Designing a minibinder for Cys-tRNA(Pro)/Cys-tRNA(Cys) deacylase

The target is Cys-tRNA(Pro)/Cys-tRNA(Cys) deacylase: MAQGKGKTNAMRILDNNKINYTTHSYENNDGKIDGVAVAHKIEKDVNQVFKTLVTQGHSKEFYVFVIPVAEELDMKKASKIAGEKNIEMIHVKDINKVTGYIRGGCSPLGMKKIFKTFIQENALLFDTIVFSGGKIGSQIEMNPNDLKKAIECSFVDIIKTN

The starting binder is: NELLRDVRAMLAGRNVRRVRDRLLAMPTSEVADQFNLEQGEVPARLLRRKSRDRKVSAEDRRYIAEAAEKVEAAVEERRRRQ

Computed backbone of the complex, before any changes:
């Protein structure tokens, strides 16, 4: 069988940059693919698992935010860090055409274009973090500092405080 | 990284006094060695913010503030090494 079968664009980007990572698989038998459910299925600390949010600013530019799955994006913090008057989540129906991924399988790595990416700074409290591998049922685990080798990103405070 | 694990526990409200004691017992230079340049001020900033969180008991806020001070000193020590 051909090598690379089952590898996503996210994994190919990591391979091309010689970045170490591991993968986790989970079964989608019950239809539960939200981030907290995924963290439980792969037996990881919920704070170590991140979700990818794609937004559009007033300028019509797209910005990617990567935050822990149990947290919420603070839209005021996000617009300020992006340099936008305001931002909003893109519609689920637009995810594929903007990123090349589908809902539930959106990775911060290997999107159709390079977008400015902002990662919640809590990621730096972990030796590795976990996020979508670019398809449902697949997660990538890697050193968050290595993301700078593959994407235009910075570590910032962008989540709501309760 | 054992120190990062301790910081995460403290931020979650676990082992707060023990983590404070461990950090205070370490030479500042050793704490500075545990963090790479890319982590920068993030652990210190998060600890300081937590020490001011009204949802945390006054006793734990005090322990966290002492830990934050130690990690802040380690950040400054790292800067001097340049």
């Amino acid at each position: 069988m051909a090598q690379g079968k089952g590898k996503t664009n996210a994994m190919r980007i990591l391979d091309n940059n010689k970045i170490n990572y591991t993968t986790h698989s989970y079964e989608n038998n019950d239809g539960k693919i939200d981030g907290v459910a995924v963290a439980h299925k792969i037996e990881k600390d919920v704070n170590q698992v991140f979700k990818t949010l794609v937004t559009q600013g007033h300028s019509k530019e797209f910005y990617v935010f990567v935050i822990p799955v149990a947290e919420e994006l603070d839209m005021k913090k996000a617009s300020k860090i992006a340099g936008e008057k305001n931002i909003e989540m893109i519609h689920v129906k637009d995810i594929n055409k903007v990123t090349g991924y589908i809902r539930g399988g959106c990775s911060p790595l290997g999107m159709k274009k390079i977008f400015k990416t902002f990662i919640q700074e809590n990621a730096l409290l972990f030796d590795t973090i976990v996020f979508s591998g670019g398809k449902i049922g697949s997660q990538i685990e890697m050193n968050p500092n290595d993301l700078k080798k593959a994407i235009e990103c910075s570590f910032v405070d962008i989540i709501k405080t309760n | 990284n054992e120190l990062l694990r301790d910081v995460r526990a403290m931020l979650a409200g676990r082992n707060v006094r023990r983590v404070r004691d461990r950090l205070l017992a370490m030479p500042t230079s050793e704490v500075a060695d545990q963090f790479n340049l890319e982590q920068g001020e993030v652990p210190a900033r998060l600890l300081r913010r937590k020490s001011r969180d009204r949802k945390v008991s006054a006793e734990d806020r005090r322990y966290i503030a002492e830990a934050a001070e130690k990690v802040e000193a380690a950040v400054e020590e790292r800067r001097r090494r340049q």

Every structure and outcome here reflects a computer model's view of the interface, not a laboratory measurement.

The first variant changes binder Val7 to Met and Arg8 to Ile, and is predicted to reduce affinity sharply compared with its parent, the starting design. In the parent, both sit in the first helix, where Val7 grazes target Leu125 while Arg8 hydrogen bonds to that residue's backbone and rests against Leu125 and Phe126. Isoleucine's side chain cannot donate that bond, which may matter, but the variant cannot be placed reliably enough to tell.

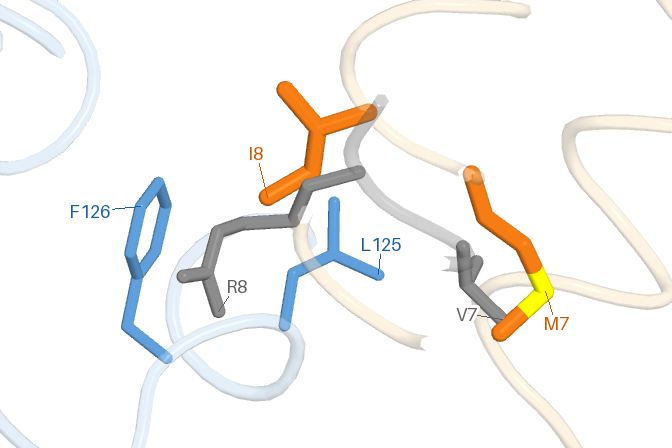
Arg8 to Ile and Val7 to Met near target Leu125 and Phe126, with old side chains in gray, new ones in orange and target residues in blue. In every panel, a dashed line is a polar contact in that particular model; the discussion ignores those that don't recur across predictions.

Next come Met26 to Arg and Gln39 to Arg, which appear to enhance binding in the model. Position 26, in a loop, makes no lasting contact either way. Gln39, in the fourth helix, only brushes target Leu124, whereas Arg39 lies against it, hydrogen bonds to the backbone of Leu124 and Phe126, and forms a salt bridge with Asp127. Arginine's reach and positive charge probably explain the gain, though it is not tested alone. This variant becomes the parent.

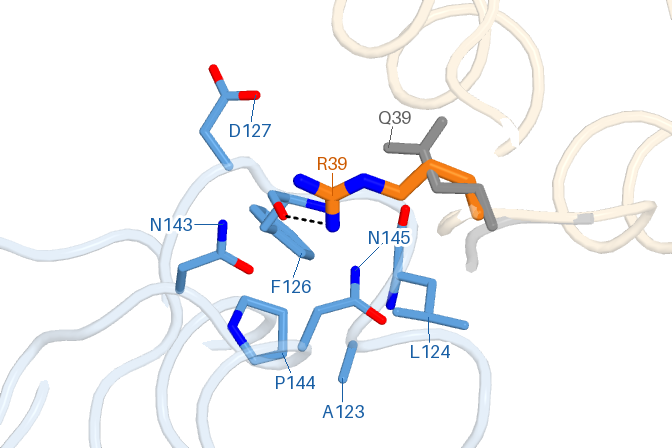
Gln39 to Arg beside target Leu124, Phe126 and Asp127.

Relative to the new parent, Met10 to Ile with Phe35 to Gln weakens the predicted association. Neither position, one in the first helix and one in a loop, touches the target consistently before or after. The contacts do not explain the loss, and the parent stays.

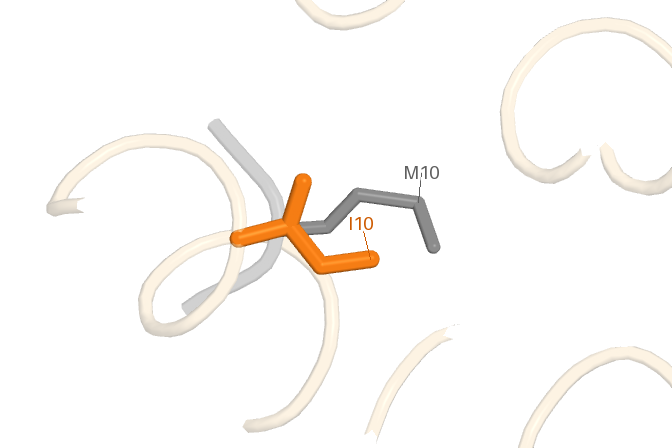
Met10 to Ile, with no target residue close enough to draw.

Here Arg8 to Phe and Leu11 to Tyr are examined, and computed binding is greatly diminished. In the parent, Leu11 just reaches target Leu125, while Arg8 bonds to its backbone. Aromatic rings might crowd this patch, and phenylalanine cannot replace the hydrogen bond, but the model finds no dependable arrangement to inspect.

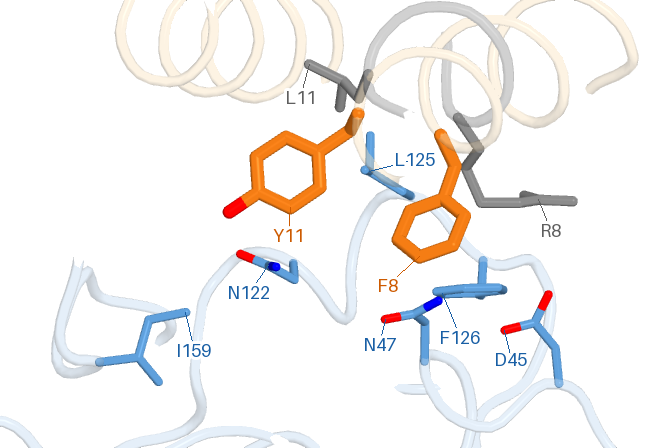
Arg8 to Phe and Leu11 to Tyr near target Asn122, Leu125 and Phe126.

The variant with Thr28 to Val and Lys55 to Ser is expected to bind less tightly than the parent. Position 28, in the third helix, stays off the target, and shortening Lys55 removes a faint loop contact with target Asn162. So small a change at the interface leaves the cause unclear.

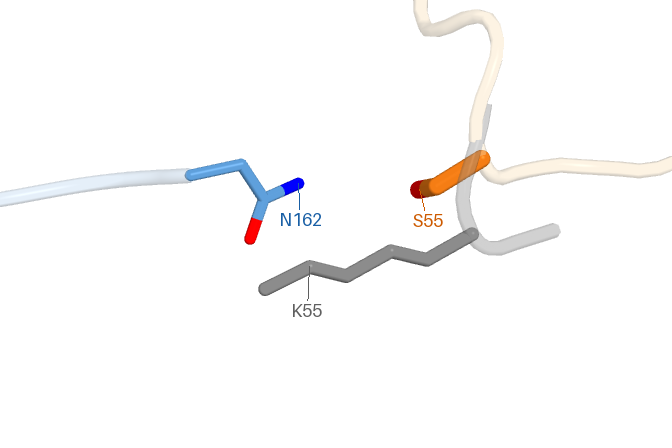
Lys55 to Ser near target Asn162.

Leu4 to Met with Leu11 to Pro is predicted to reduce affinity severely. Leu4 normally sits against target Leu125, with Leu11 at the edge of that contact. Methionine is still hydrophobic, but proline tends to break helices and could distort the one carrying Leu4 and Arg8. The variant's placement is too uncertain to confirm this.

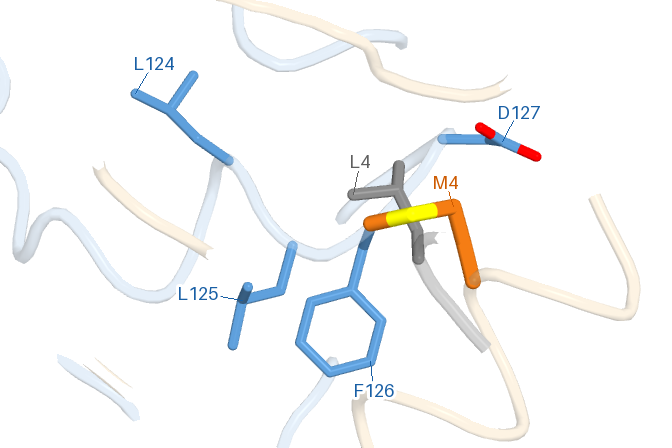
Leu4 to Met beside target Leu124, Leu125, Phe126 and Asp127.

The next model carries Gln34 to Phe and Phe35 to Gln, which appear to enhance binding. Neither loop position engages the target in the parent. Phe34 still does not, but Gln35 now hydrogen bonds to target Asn143 and lies against Asn145. Binder Leu4 also reaches Phe126, and Glu38 trades Asn145 for contact with Leu124 and a salt bridge to Lys148, while binder Leu46 loses touch with Asn122.

Gln35 made no such contacts when paired with Ile10, so its usefulness seems to depend on context, perhaps on how Phe34 shapes the loop. Both mutations are carried forward.

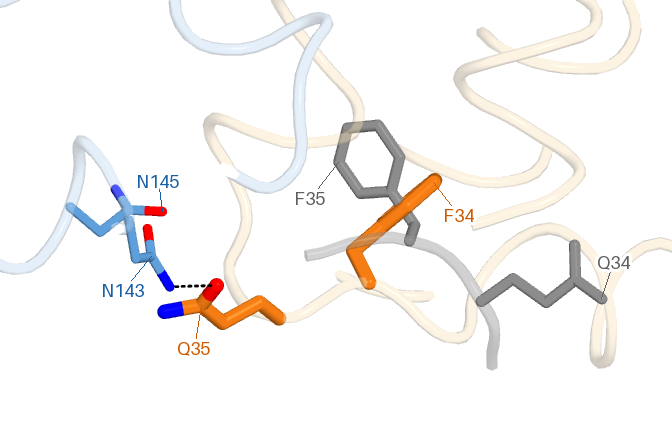
Phe35 to Gln and Gln34 to Phe near target Asn143 and Asn145, with the old binder laid onto the new pose.

Against this parent, Asn1 to Leu with Leu46 to Gln weakens the modeled association. At the binder's tip, a backbone hydrogen bond to target Asp127 gives way to simple contact. In the fourth helix, Gln46 keeps leucine's contact with target Leu125 and adds a hydrogen bond to Glu121, and Val42 also reaches Leu125, but binder Arg49 loses its salt bridge to Glu121. The new contacts apparently do not repay the lost ones.

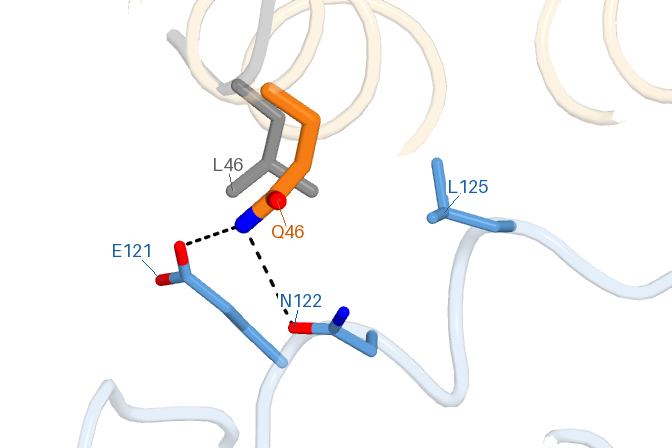
Leu46 to Gln beside target Glu121, Asn122 and Leu125.

With Leu4 to Glu and Glu38 to Asp, predicted binding is greatly diminished, and the binder has no trustworthy placement. The first mutation puts a charge where leucine meets hydrophobic target Leu125 and Phe126. The second shortens a side chain that lies along target Leu124 and Phe155 and pairs with Lys148. Either could be costly.

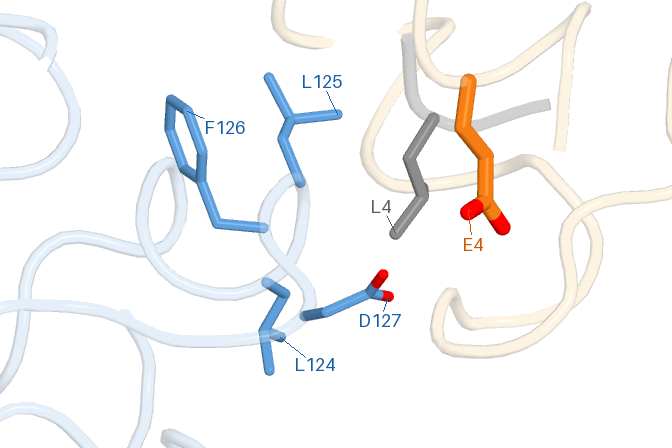
Leu4 to Glu near target Leu125, Phe126 and Asp127.

The variant with Lys50 to Arg and Asp60 to Asn is expected to bind more tightly than the parent. These positions, in the fourth and fifth helices, have no persistent target contact before or after, so the contacts offer no explanation. This variant becomes the parent.

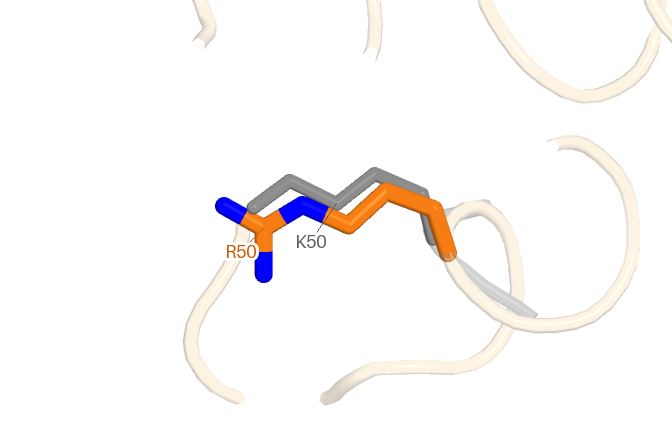
Lys50 to Arg, with no target residue near enough to show.

Asn1 to Asp with Arg8 to Lys is predicted to reduce affinity sharply. Lys8 keeps arginine's hydrogen bond to the target Leu125 backbone and its contacts with Leu125 and Phe126. Asp1, however, replaces a hydrogen bond to target Asp127 with a negative charge close to that acid, and binder Gln35 slips off Asn145. Repulsion is a plausible cause, though lysine may also be an imperfect substitute.

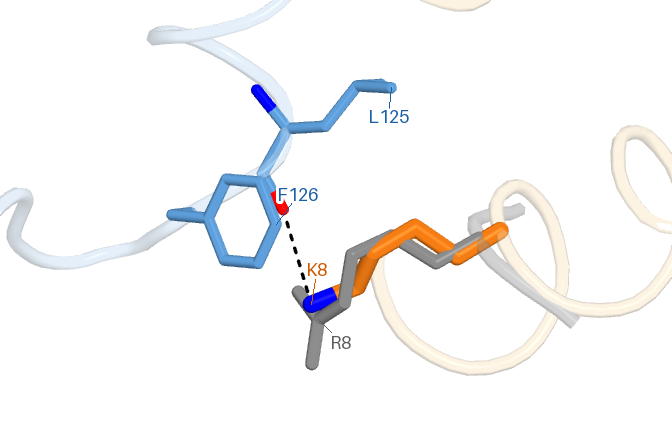
Arg8 to Lys beside target Leu125 and Phe126.

Modeled together, Leu46 to Phe and Arg49 to Lys appear to leave binding about the same. Leu46 touches target Asn122 and Leu125 in this parent, and the larger ring adds Glu121. Lys49 gives up arginine's salt bridges to target Glu121 and Asp157 and merely skims Thr161, while binder Leu4 gains contact with Asp127. Extra packing may offset the lost charge pairs. The parent is retained.

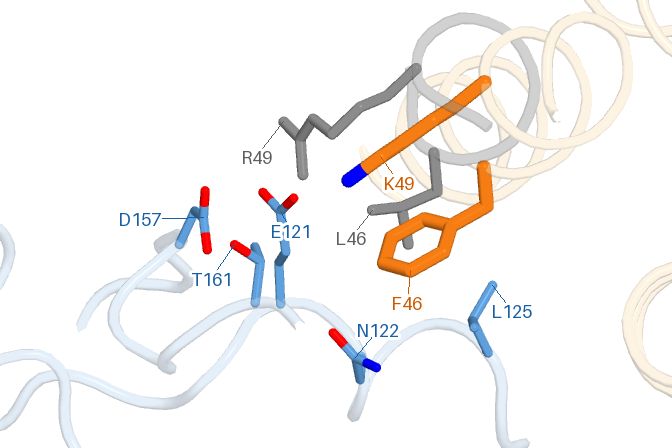
Leu46 to Phe and Arg49 to Lys near target Glu121, Asn122, Leu125, Asp157 and Thr161.

Relative to the parent, Leu4 to Glu with Arg39 to Ala greatly weakens the predicted association. Glu4 exchanges hydrophobic contact with target Leu125 and Phe126 for a like charge near Asp127. Arg39 by now hydrogen bonds to target Asn143 and Asn145 as well as the Leu124 and Phe126 backbone, and alanine reaches none of them. Binder Asn1 and Gln35 lose their hydrogen bonds too, and new contacts from Val7 and Arg49 evidently do not compensate.

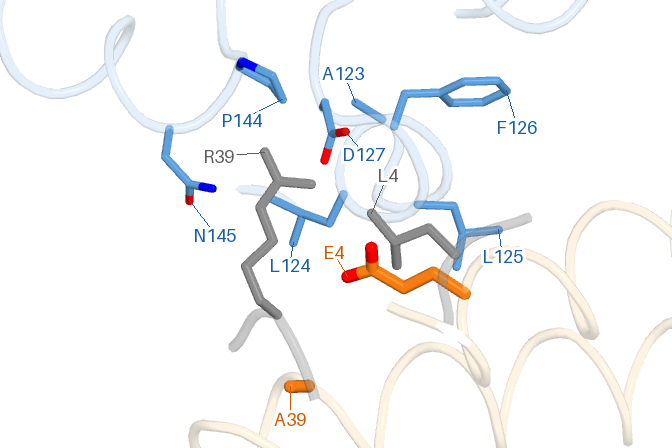
Arg39 to Ala and Leu4 to Glu near target Leu124, Leu125, Phe126, Asp127 and Asn145.

Here the mutations are Gln35 to Asp and Lys55 to Arg, and computed binding is much diminished. The shorter, charged Asp35 loses target Asn143 and Asn145. Arg55 goes from lysine's light touch on target Asn162 to firmer contact, a hydrogen bond to the Ala70 backbone and a salt bridge with Glu71. But the binder shifts, breaking its Asn1 bond to Asp127, Leu4 contact with Phe126 and Glu38 bridge to Lys148. The new attachment seems a poor trade.

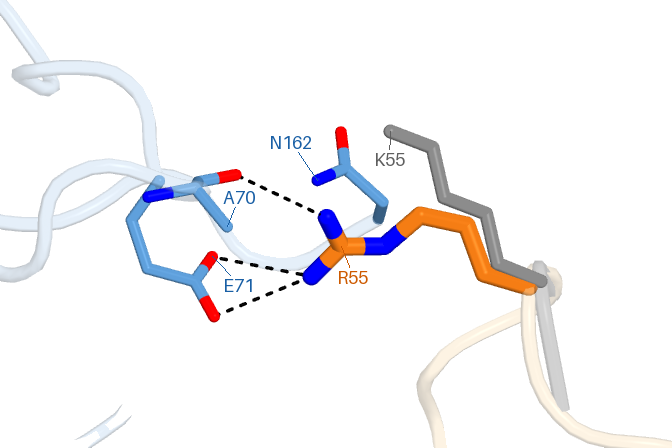
Lys55 to Arg near target Ala70, Glu71 and Asn162, with the old binder laid onto the new pose.

The variant with Arg8 to Trp and Lys55 to Met is expected to bind far less tightly. Trp8 loses the hydrogen bond to target Leu125, makes a backbone bond to Asn122, and extends its contacts to Asn47, Pro68 and Glu71. Met55 leaves target Asn162 for Lys77. The binder shifts, gaining a salt bridge from its Arg14 to Glu71 but losing the Asn1 and Gln35 hydrogen bonds and Leu4's contact with Phe126. Broader contact around one residue apparently cannot make up for that.

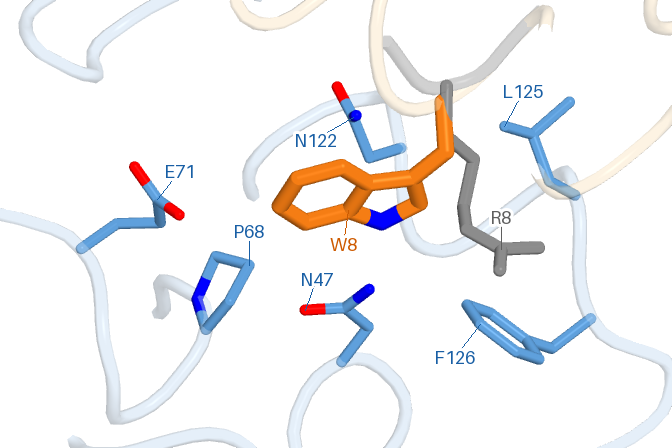
Arg8 to Trp among target Asn47, Pro68, Glu71, Asn122, Leu125 and Phe126, with the old binder laid onto the new pose.

Leu4 to Val with Glu38 to Met is predicted to reduce affinity severely. Valine may be too short to cover target Leu125 and Phe126 as leucine does. Methionine could still lie along target Leu124 and Phe155, but cannot form a salt bridge with Lys148. With no reliable placement for the variant, both explanations remain inferences.

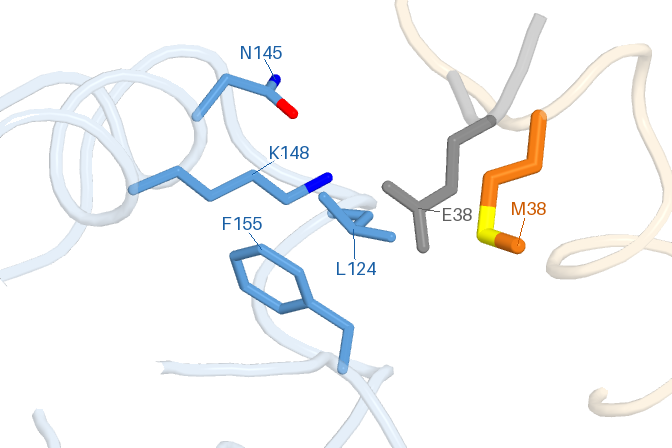
Glu38 to Met near target Leu124, Asn145, Lys148 and Phe155.

The best design overall combines Met26 to Arg, Gln34 to Phe, Phe35 to Gln, Gln39 to Arg, Lys50 to Arg and Asp60 to Asn. It is predicted to bind far better than the start, and its interface is modeled with confidence.

Its sequence is: NELLRDVRAMLAGRNVRRVRDRLLARPTSEVADFQNLERGEVPARLLRRRSRDRKVSAENRRYIAEAAEKVEAAVEERRRRQ

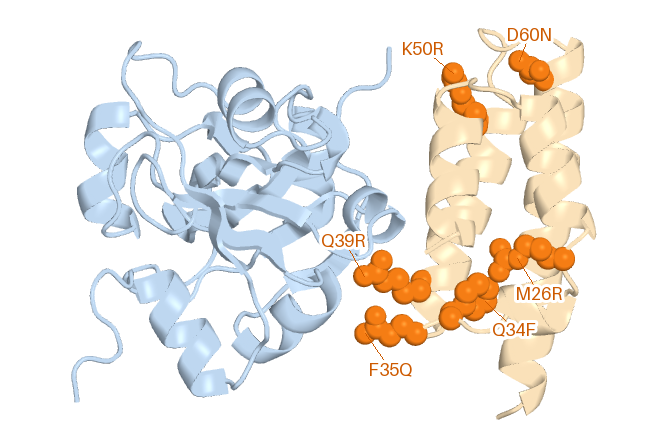
The final complex, with the target in pale blue, the binder in pale orange and side chains that differ from the start as orange spheres.

The predictions favor a binder that covers target Leu124, Leu125 and Phe126 with hydrophobic side chains, here Leu4, Val42, Pro43 and Leu46, and reaches the backbone of that stretch with long hydrogen bond donors, here Arg8 and Arg39. Every variant replacing Leu4 or Arg8 fares far worse, although each carries a second mutation.

Around that center, the predictions favor polar partners with enough reach: binder Gln35 and Arg39 for target Asn143 and Asn145, Glu38 for Lys148, and Asn1 for Asp127. Binder Arg45 and Arg49 pair with target Glu121, and Arg49 also with Asp157, though Lys49 is tolerated alongside Phe46. The models argue against acids near target Asp127, proline or bulky rings on the contact face of the first helix, and new contacts toward target Glu71 that come at the cost of the central ones.